Shaping a minibinder for a HEPN domain protein

The starting design is a 92-residue minibinder that lays its third and fourth helices against a RiboL-PSP-HEPN domain-containing protein from Lentisphaerota. Every structure and outcome here is a computed prediction, and none comes from an assay.

Target sequence: MISLRRTYKFARNRINQLRASAPPDEAFVLTMFFVEKIIRRTLLQLMIRSGMTLADAVVAMKKLKGIWAVKNAWHKYDPANRDLEAVIGKAHWDVIADSATKRNDLVHGSGNEGQRVYSQVLTPLIASLDQIRQTFTGEYKYAGWRGMKDAAGNPL

Starting binder: VGALEFRDPKFRAAVSKFNEEAEKYEEVAGKDPEEAEKLLRQIVEQLKKIKDVAPEDSDFIEDLIFYVIELALSPSKKAFRLFASLLFRILD

In silico complex, binder last:
Amino acid sequence: MISLRRTYKFARNRINQLRASAPPDEAFVLTMFFVEKIIRRTLLQLMIRSGMTLADAVVAMKKLKGIWAVKNAWHKYDPANRDLEAVIGKAHWDVIADSATKRNDLVHGSGNEGQRVYSQVLTPLIASLDQIRQTFTGEYKYAGWRGMKDAAGNPL
Amino acid sequence: VGALEFRDPKFRAAVSKFNEEAEKYEEVAGKDPEEAEKLLRQIVEQLKKIKDVAPEDSDFIEDLIFYVIELALSPSKKAFRLFASLLFRILD
Repeated sequence: MISLRRTYKFARNRINQLRASAPPDEAFVLTMFFVEKIIRRTLLQLMIRSGMTLADAVVAMKKLKGIWAVKNAWHKYDPANRDLEAVIGKAHWDVIADSATKRNDLVHGSGNEGQRVYSQVLTPLIASLDQIRQTFTGEYKYAGWRGMKDAAGNPL
Repeated sequence: VGALEFRDPKFRAAVSKFNEEAEKYEEVAGKDPEEAEKLLRQIVEQLKKIKDVAPEDSDFIEDLIFYVIELALSPSKKAFRLFASLLFRILD
């Protein structure tokens, strides 16, 4: 049953479908999952380009607990030594950081906030998702989906 | 990633178990909420095992996660919250 390799276009369209047809917290969770996935996988690719083996990069990624740890580590692997906020811009980082807090509130059962809170944050979060995809494509020629390469340029 | 039949036996067994649990979930979703919840917990634990055995296969693992997101979104609010809590642990 797991025979399909899903493209980013397919996944991004799924967000649109959920936004139209599902409670906002469901669309929010999926959107935030993709944001975190794209950020973490892009950093993994940057680690490999910096000379780390895949095995070492995976170990290093496991030590980065949460999105703030990823942000704070970004400058070590960015070709221009920028942190993540400098790469994607303060406005989008603020949306992502706020969304990480709201994701934690939701999953720990402290999210007694109504669907309206998730509806309100969803539009900015989707815009941030689209922006990080564009920015990472422009800056790194890789945006955290398929097509990761090893140091020799071979598909991973 | 290479064909599944050439993978480590532990990896193949873990993926086979995941497929079995996902099929059972599809059969009971919307019919038996307690069994569906039990199966979602088992599926998420199986995803963690697959990730531990072959962490270099992150594209494949994330395809499995996306598939499980689709399984969990509709049947109940309790299933969704359980899945959401487990999903983000896999990222960490």

The binder's Ile65, Ile69, Leu87, Phe88 and Leu91 gather around the target's Phe33, while its Phe66 reaches Phe10 and Phe34. Nearby, acidic residues on helix 3 pair with target arginines and a lysine. Each mutant is compared with the parent, meaning the best design so far, and all mutations are in the binder.

1. Q: What do F18Y, I69V and D92N do together?

A: The calculation disfavors them and finds no reliable pose. Binder Ile69 rests on the target's Leu30 and Phe33, so the shorter valine may leave a gap. But Phe18, beside target Ile2, also gains a hydroxyl and the terminal Asp92 loses its side-chain charge, so the cause is uncertain.

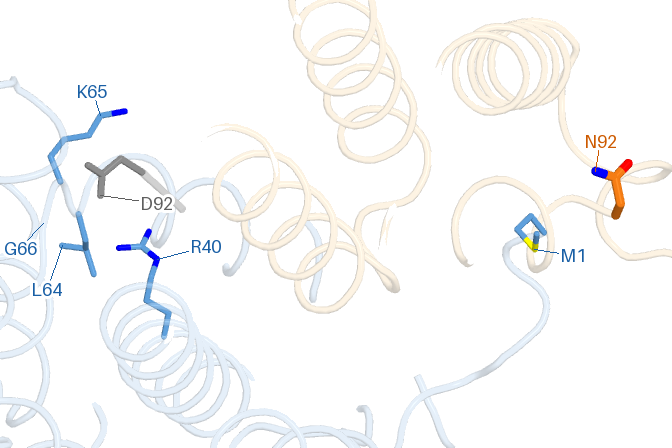
D92N overlaid on the parent's pose near Arg40, Lys65 and Gly66, with the old side chain gray, the new one orange and target residues blue. In every panel, a dashed line is a polar contact in that particular model; the description keeps to bonds found in a majority of the models.

2. Q: How about L73I with L91M?

A: This pair is favored and becomes the parent. Ile73 keeps leucine's contacts with target Leu18 and Glu26. Met91 still lies on target Phe33 and Glu36, though the backbone hydrogen bond to Arg40 goes. Flexible methionine may fit more comfortably, and binder Glu70 gains a salt bridge to target Arg6, but neither mutation can be credited alone.

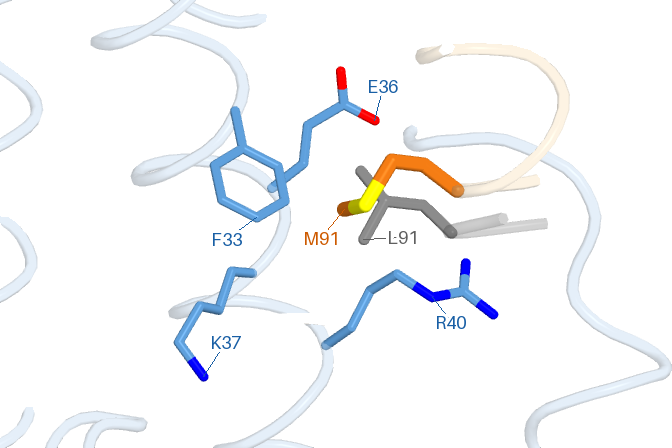
L91M beside target Phe33, Glu36, Lys37 and Arg40.

3. Q: What happens with E62D and D92N?

A: The mutant is strongly disfavored, with no dependable pose. The parent's Glu62 touches target Phe33 and Lys37 and pairs with Arg41. Aspartate keeps the charge but has less reach, which may matter in this parent. Asn92 should ease repulsion from target Glu36, yet does not rescue the pair.

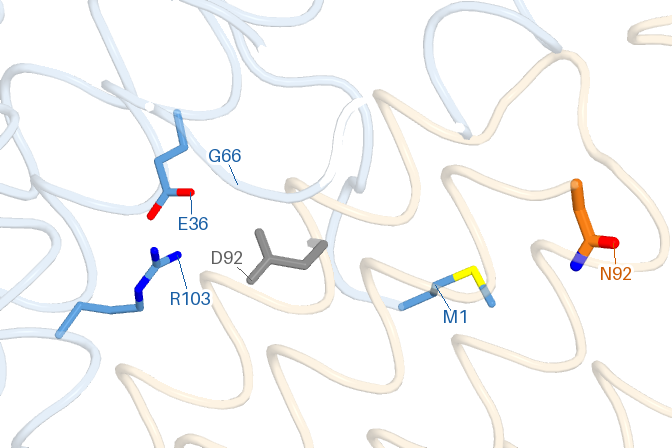
D92N overlaid on the parent's pose near target Glu36, Gly66 and Arg103.

4. Q: And D63Y plus F80K?

A: The calculation disfavors this mutant and cannot place it with confidence. Tyrosine removes the charge that pairs binder Asp63 with target Arg146. Lysine replaces the Phe80 ring lying on target Glu26 and Val29, putting a charge by a nonpolar surface. Either could be costly.

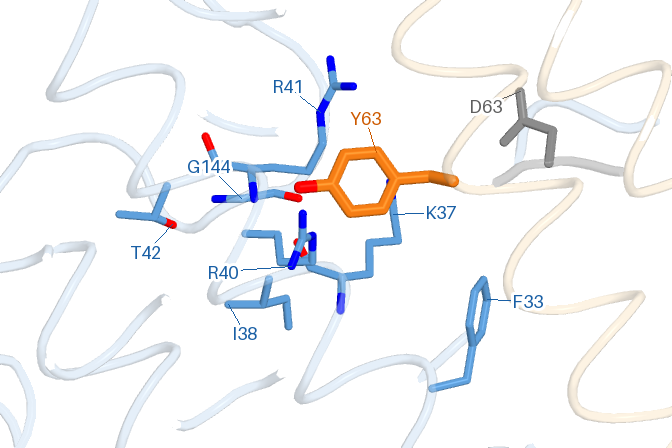
D63Y overlaid on the parent's pose among target Phe33, Lys37, Arg40 and Arg41.

5. Q: How do D63A and R89L fare?

A: They are heavily disfavored, and the pose is again uncertain. Binder Arg89 only grazes target Val107, whereas Asp63 contacts Leu4 and pairs with Arg146. Losing that acid is the likelier cause.

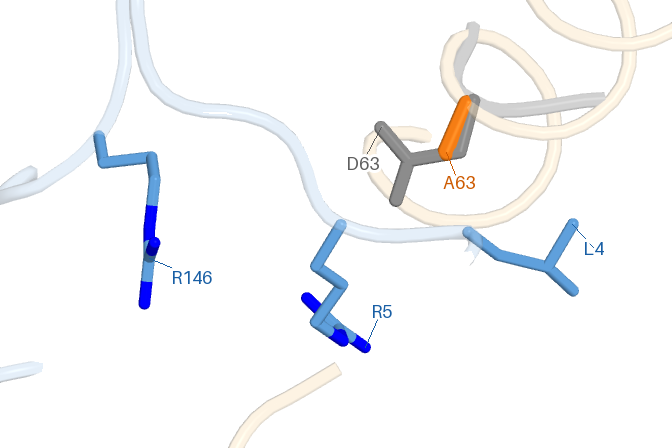
D63A with target Leu4, Arg5 and Arg146.

6. Q: What comes of E62Q with F88W?

A: The calculation has no real preference, so the parent stays. Gln62 lies along target Lys37 and Arg41 without a salt bridge, while binder Asp59 switches its pairing from Arg146 to Arg41, perhaps compensating. Trp88 keeps most of phenylalanine's neighbors, including target Met32 and Phe33, suggesting room for a larger ring.

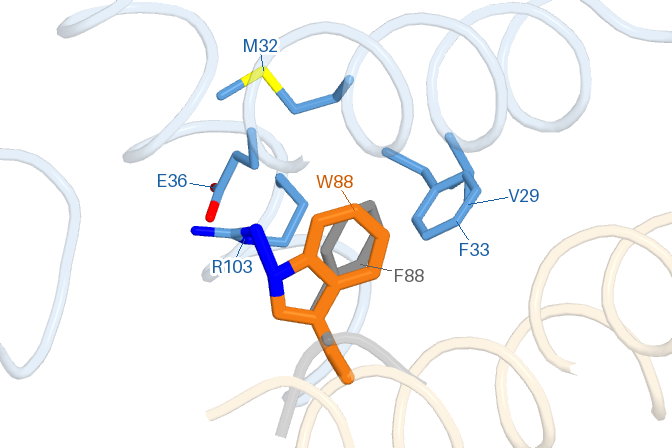
F88W among target Val29, Met32, Phe33, Glu36 and Arg103.

7. Q: What about D63N and E70M?

A: They are strongly disfavored, and no trustworthy pose emerges. Both neutralize binder acids: Asp63 pairs with target Arg146, and Glu70 with Arg6 and Arg14. Asparagine nearly preserves aspartate's shape, so charge seems important, though the two losses cannot be separated.

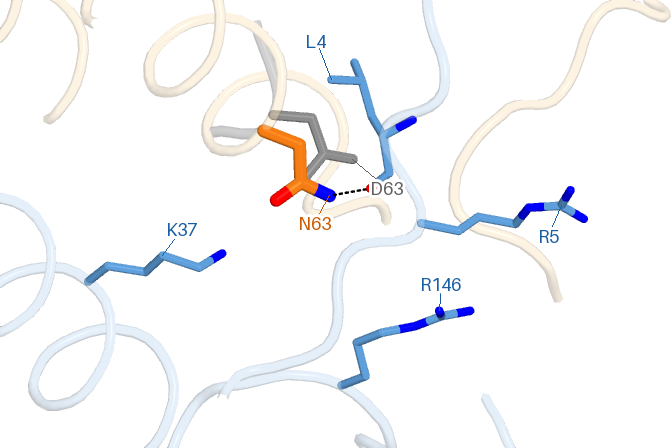
D63N near target Leu4, Arg5, Lys37 and Arg146.

8. Q: Where do S58N, I69M and I73L lead?

A: The calculation strongly favors this mutant, making it the parent. Met69 spans target Val29 and Phe33, where isoleucine touched Leu30 and Phe33. The restored Leu73 keeps the same partners, and Asn58, like serine, only brushes target Arg41. Binder Ser85 and Phe88 now engage target Val107. The longer, unbranched methionine may help the helices settle, though its share is not isolated.

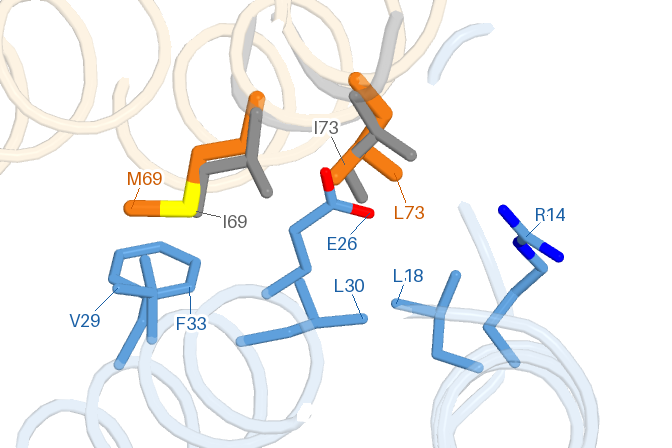
I69M and I73L with target Leu18, Glu26, Val29, Leu30 and Phe33.

9. Q: What is the effect of K77P with D92N?

A: The pair is sharply disfavored. Pro77 gives up lysine's salt bridge to target Glu26, and Asn92 gives up aspartate's to Arg103. Binder Arg81 and Ala84 also lose contacts, suggesting that proline, which lacks a backbone hydrogen-bond donor, disturbs helix 4.

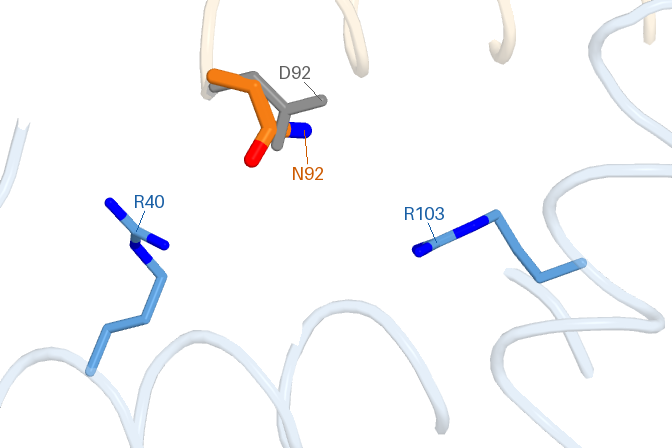
D92N near target Arg40 and Arg103.

10. Q: How does the calculation treat M69Y and F88N?

A: It strongly disfavors them and settles on no clear pose. In the parent, both positions cover target Val29 and Phe33. A rigid tyrosine may crowd that patch, while a small, polar asparagine would leave part of it bare.

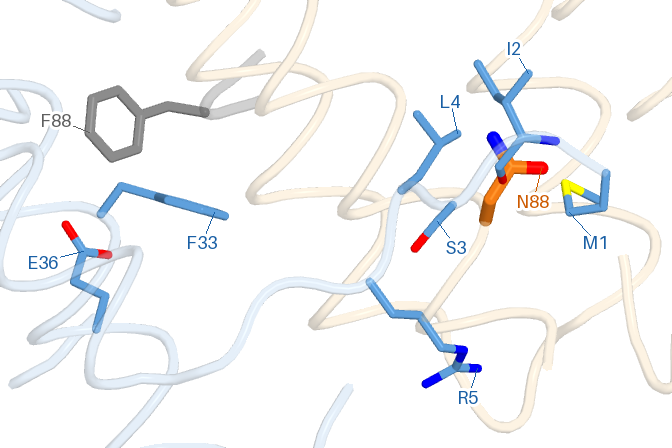
F88N overlaid on the parent's pose near target Leu4, Arg5, Phe33 and Glu36.

11. Q: What follows from D57P and L73F?

A: This mutant is disfavored. In the binder's loop, Pro57 trades a salt bridge with target Arg41 for contacts with Leu54, Met148 and Leu156. Phe73 meets the same target residues as leucine. Binder Asp59 and Glu62 stop resting on Arg41, so the new nonpolar contacts may not repay what is lost there.

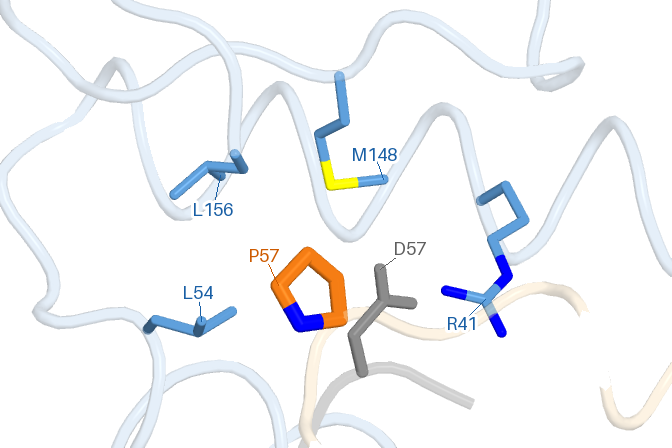
D57P with target Arg41, Leu54, Met148 and Leu156.

12. Q: What if E56F joins Y67W?

A: The result is strongly disfavored. Phe56 reaches target Leu54 and Leu156 from a previously loose contact, and Trp67 leaves Leu4 for Ile2 and Arg6. Meanwhile binder Met69 loses target Val29. Extra bulk at the edges may pull the center out of register.

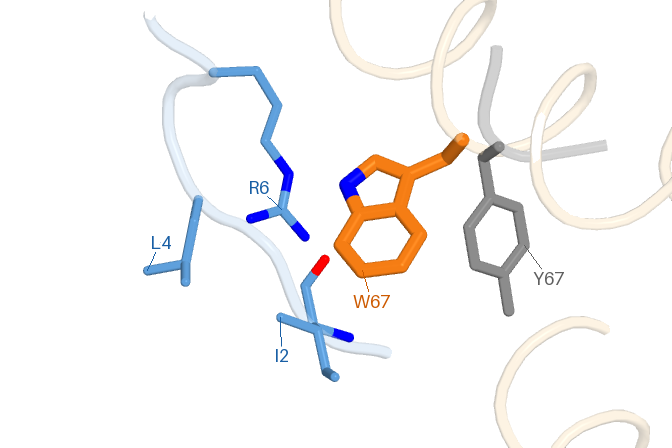
Y67W beside target Ile2, Leu4 and Arg6.

13. Q: What do V1A and F6V change?

A: The calculation disfavors them. Both lie in the binder's opening loop, where Val1 scarcely meets the target and Phe6 has no lasting contact. Salt bridges shift elsewhere, but the contacts offer no clear explanation.

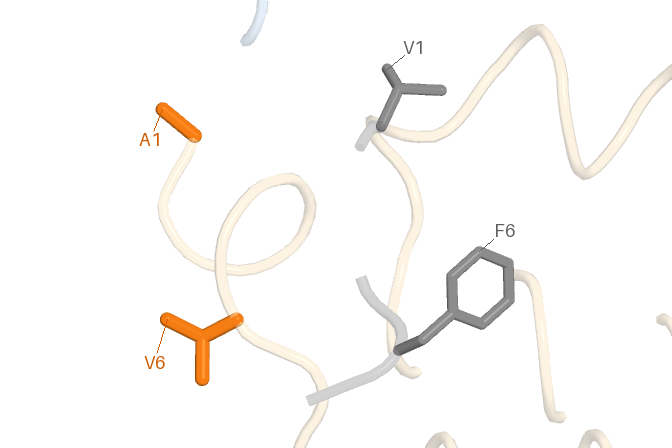
V1A and F6V, with the old binder overlaid on the new pose and no target residue close enough to draw.

14. Q: How does N58V combine with E62D?

A: The combination is favored and becomes the parent. Binder Val58 sits against target Arg41 and Leu44, where asparagine made little contact. Asp62 keeps the salt bridges to Lys37 and Arg41, and binder Met69 adds target Leu30. Valine's nonpolar contact is a plausible gain. E62D also appeared in the disfavored mutant 3, so its effect may depend on its surroundings.

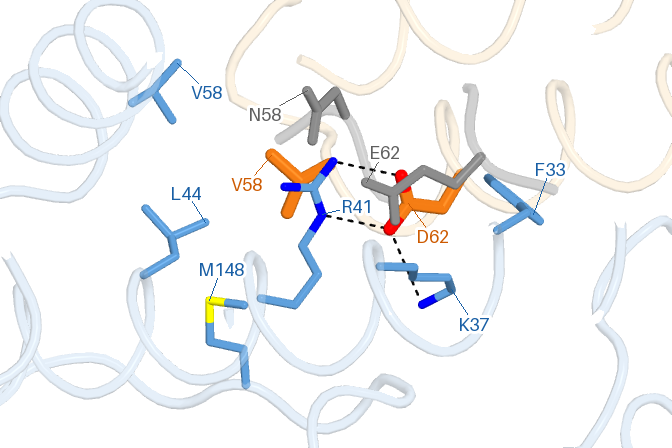
E62D and N58V with target Phe33, Lys37, Arg41 and Leu44.

15. Q: What happens on making F66E and S74G?

A: The mutant is heavily disfavored and has no convincing pose. Binder Phe66 nestles among target Phe10, Ala11, Leu30, Phe33 and Phe34, where burying a glutamate should be costly. Ser74 has no steady partner, making F66E the likelier cause.

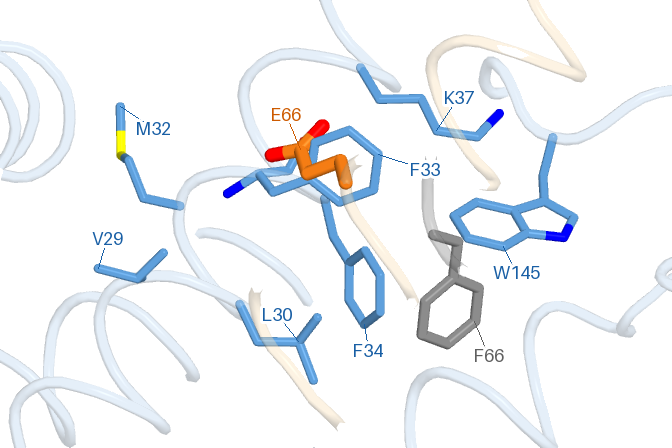
F66E overlaid on the parent's pose near target Leu30, Phe33, Phe34 and Lys37.

16. Q: What about E45K with D92N?

A: They are neither favored nor disfavored, and the parent stays. Position 45, on binder helix 2, makes no steady target contact. Asn92 turns a salt bridge with target Arg40 into a hydrogen bond and removes the repulsion from Glu36, perhaps an even trade. This hints that its companion mutations drove the earlier losses, although those parents differed.

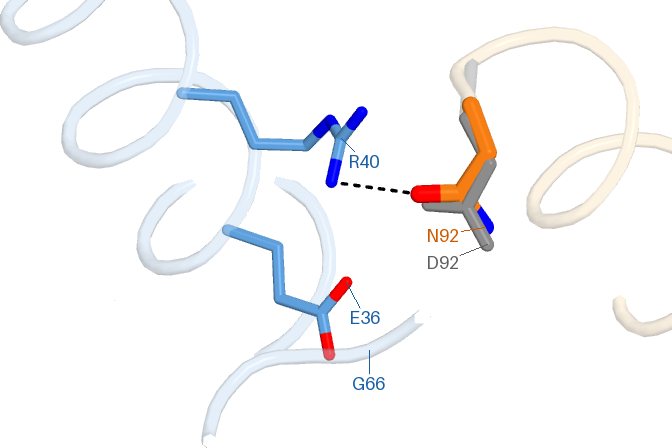
D92N with target Glu36, Arg40 and Gly66.

17. Q: How do D62E and F66L compare with the parent?

A: The calculation disfavors them. Glu62 retains both salt bridges, to target Lys37 and Arg41. Leu66 still touches Phe33 and Phe34 but no longer reaches Phe10, Ala11 or Leu30. An underfilled pocket seems the likelier explanation.

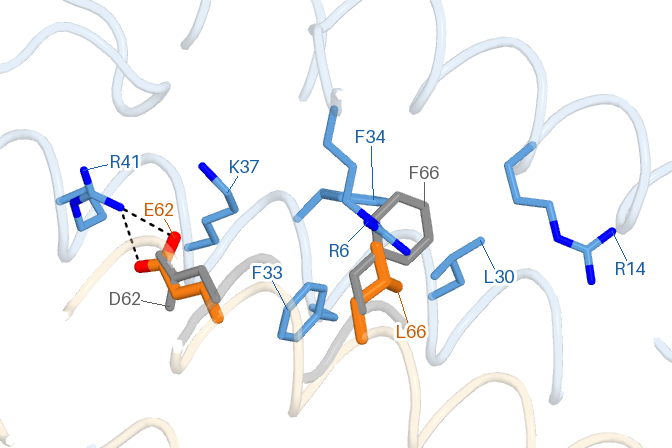
F66L and D62E with target Leu30, Phe33, Phe34, Lys37 and Arg41.

18. Q: What do Y67Q and S74G do?

A: The calculation rates them about level with the parent, which stays. Gln67 contacts target Ser3 in place of tyrosine's Leu4, and Gly74 just grazes Glu26. This edge apparently does not need a ring, and the tolerance of S74G points further to F66E in mutant 15.

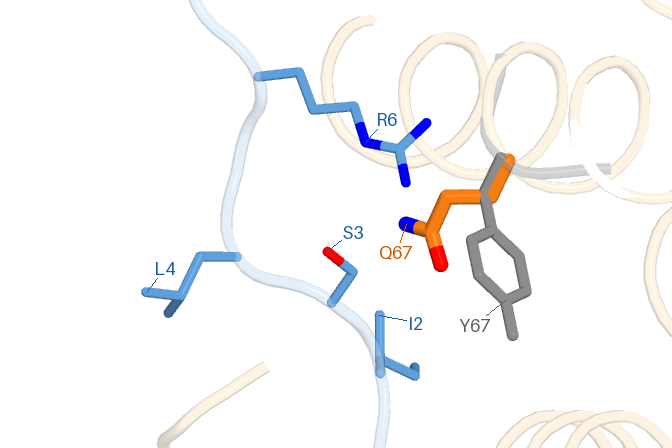
Y67Q beside target Ile2, Ser3, Leu4 and Arg6.

The best design is mutant 14, which carries S58V, E62D, I69M and L91M relative to the start. The calculation strongly favors it over the starting design and predicts its interface with confidence.

Final binder: VGALEFRDPKFRAAVSKFNEEAEKYEEVAGKDPEEAEKLLRQIVEQLKKIKDVAPEDVDFIDDLIFYVMELALSPSKKAFRLFASLLFRIMD

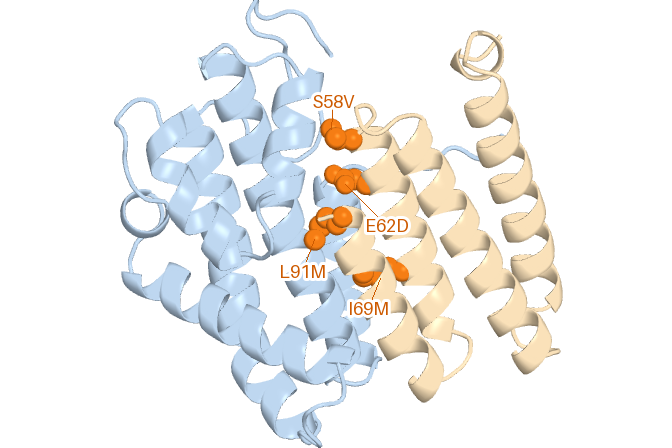
The final complex, with the target pale blue, the binder pale orange and side chains that differ from the start as orange spheres.

So what does this target want? The predictions favor a nonpolar core over its Val29, Leu30, Phe33 and Phe34. On the binder, that means phenylalanine at 66, an aromatic ring at 88 and methionine at 69 and 91, flanked by Ile65, Leu73 and Phe80. A small nonpolar residue at 58 suits the target's Leu44 and the stem of Arg41.

Around that core, the predictions favor binder acids facing the target's positive charges: Asp63 for Arg146, Glu70 for Arg6 and Arg14, and an acid at 62 for Lys37 and Arg41, though glutamine there is tolerated in one mutant. Binder positions 67, 74 and 92 allow some variation.

Since mutations always came in groups, these preferences are inferences. They argue against shrinking or charging position 66, neutralizing 63, putting polar side chains on the core, placing proline at 77, and adding large rings at 56 and 67 together.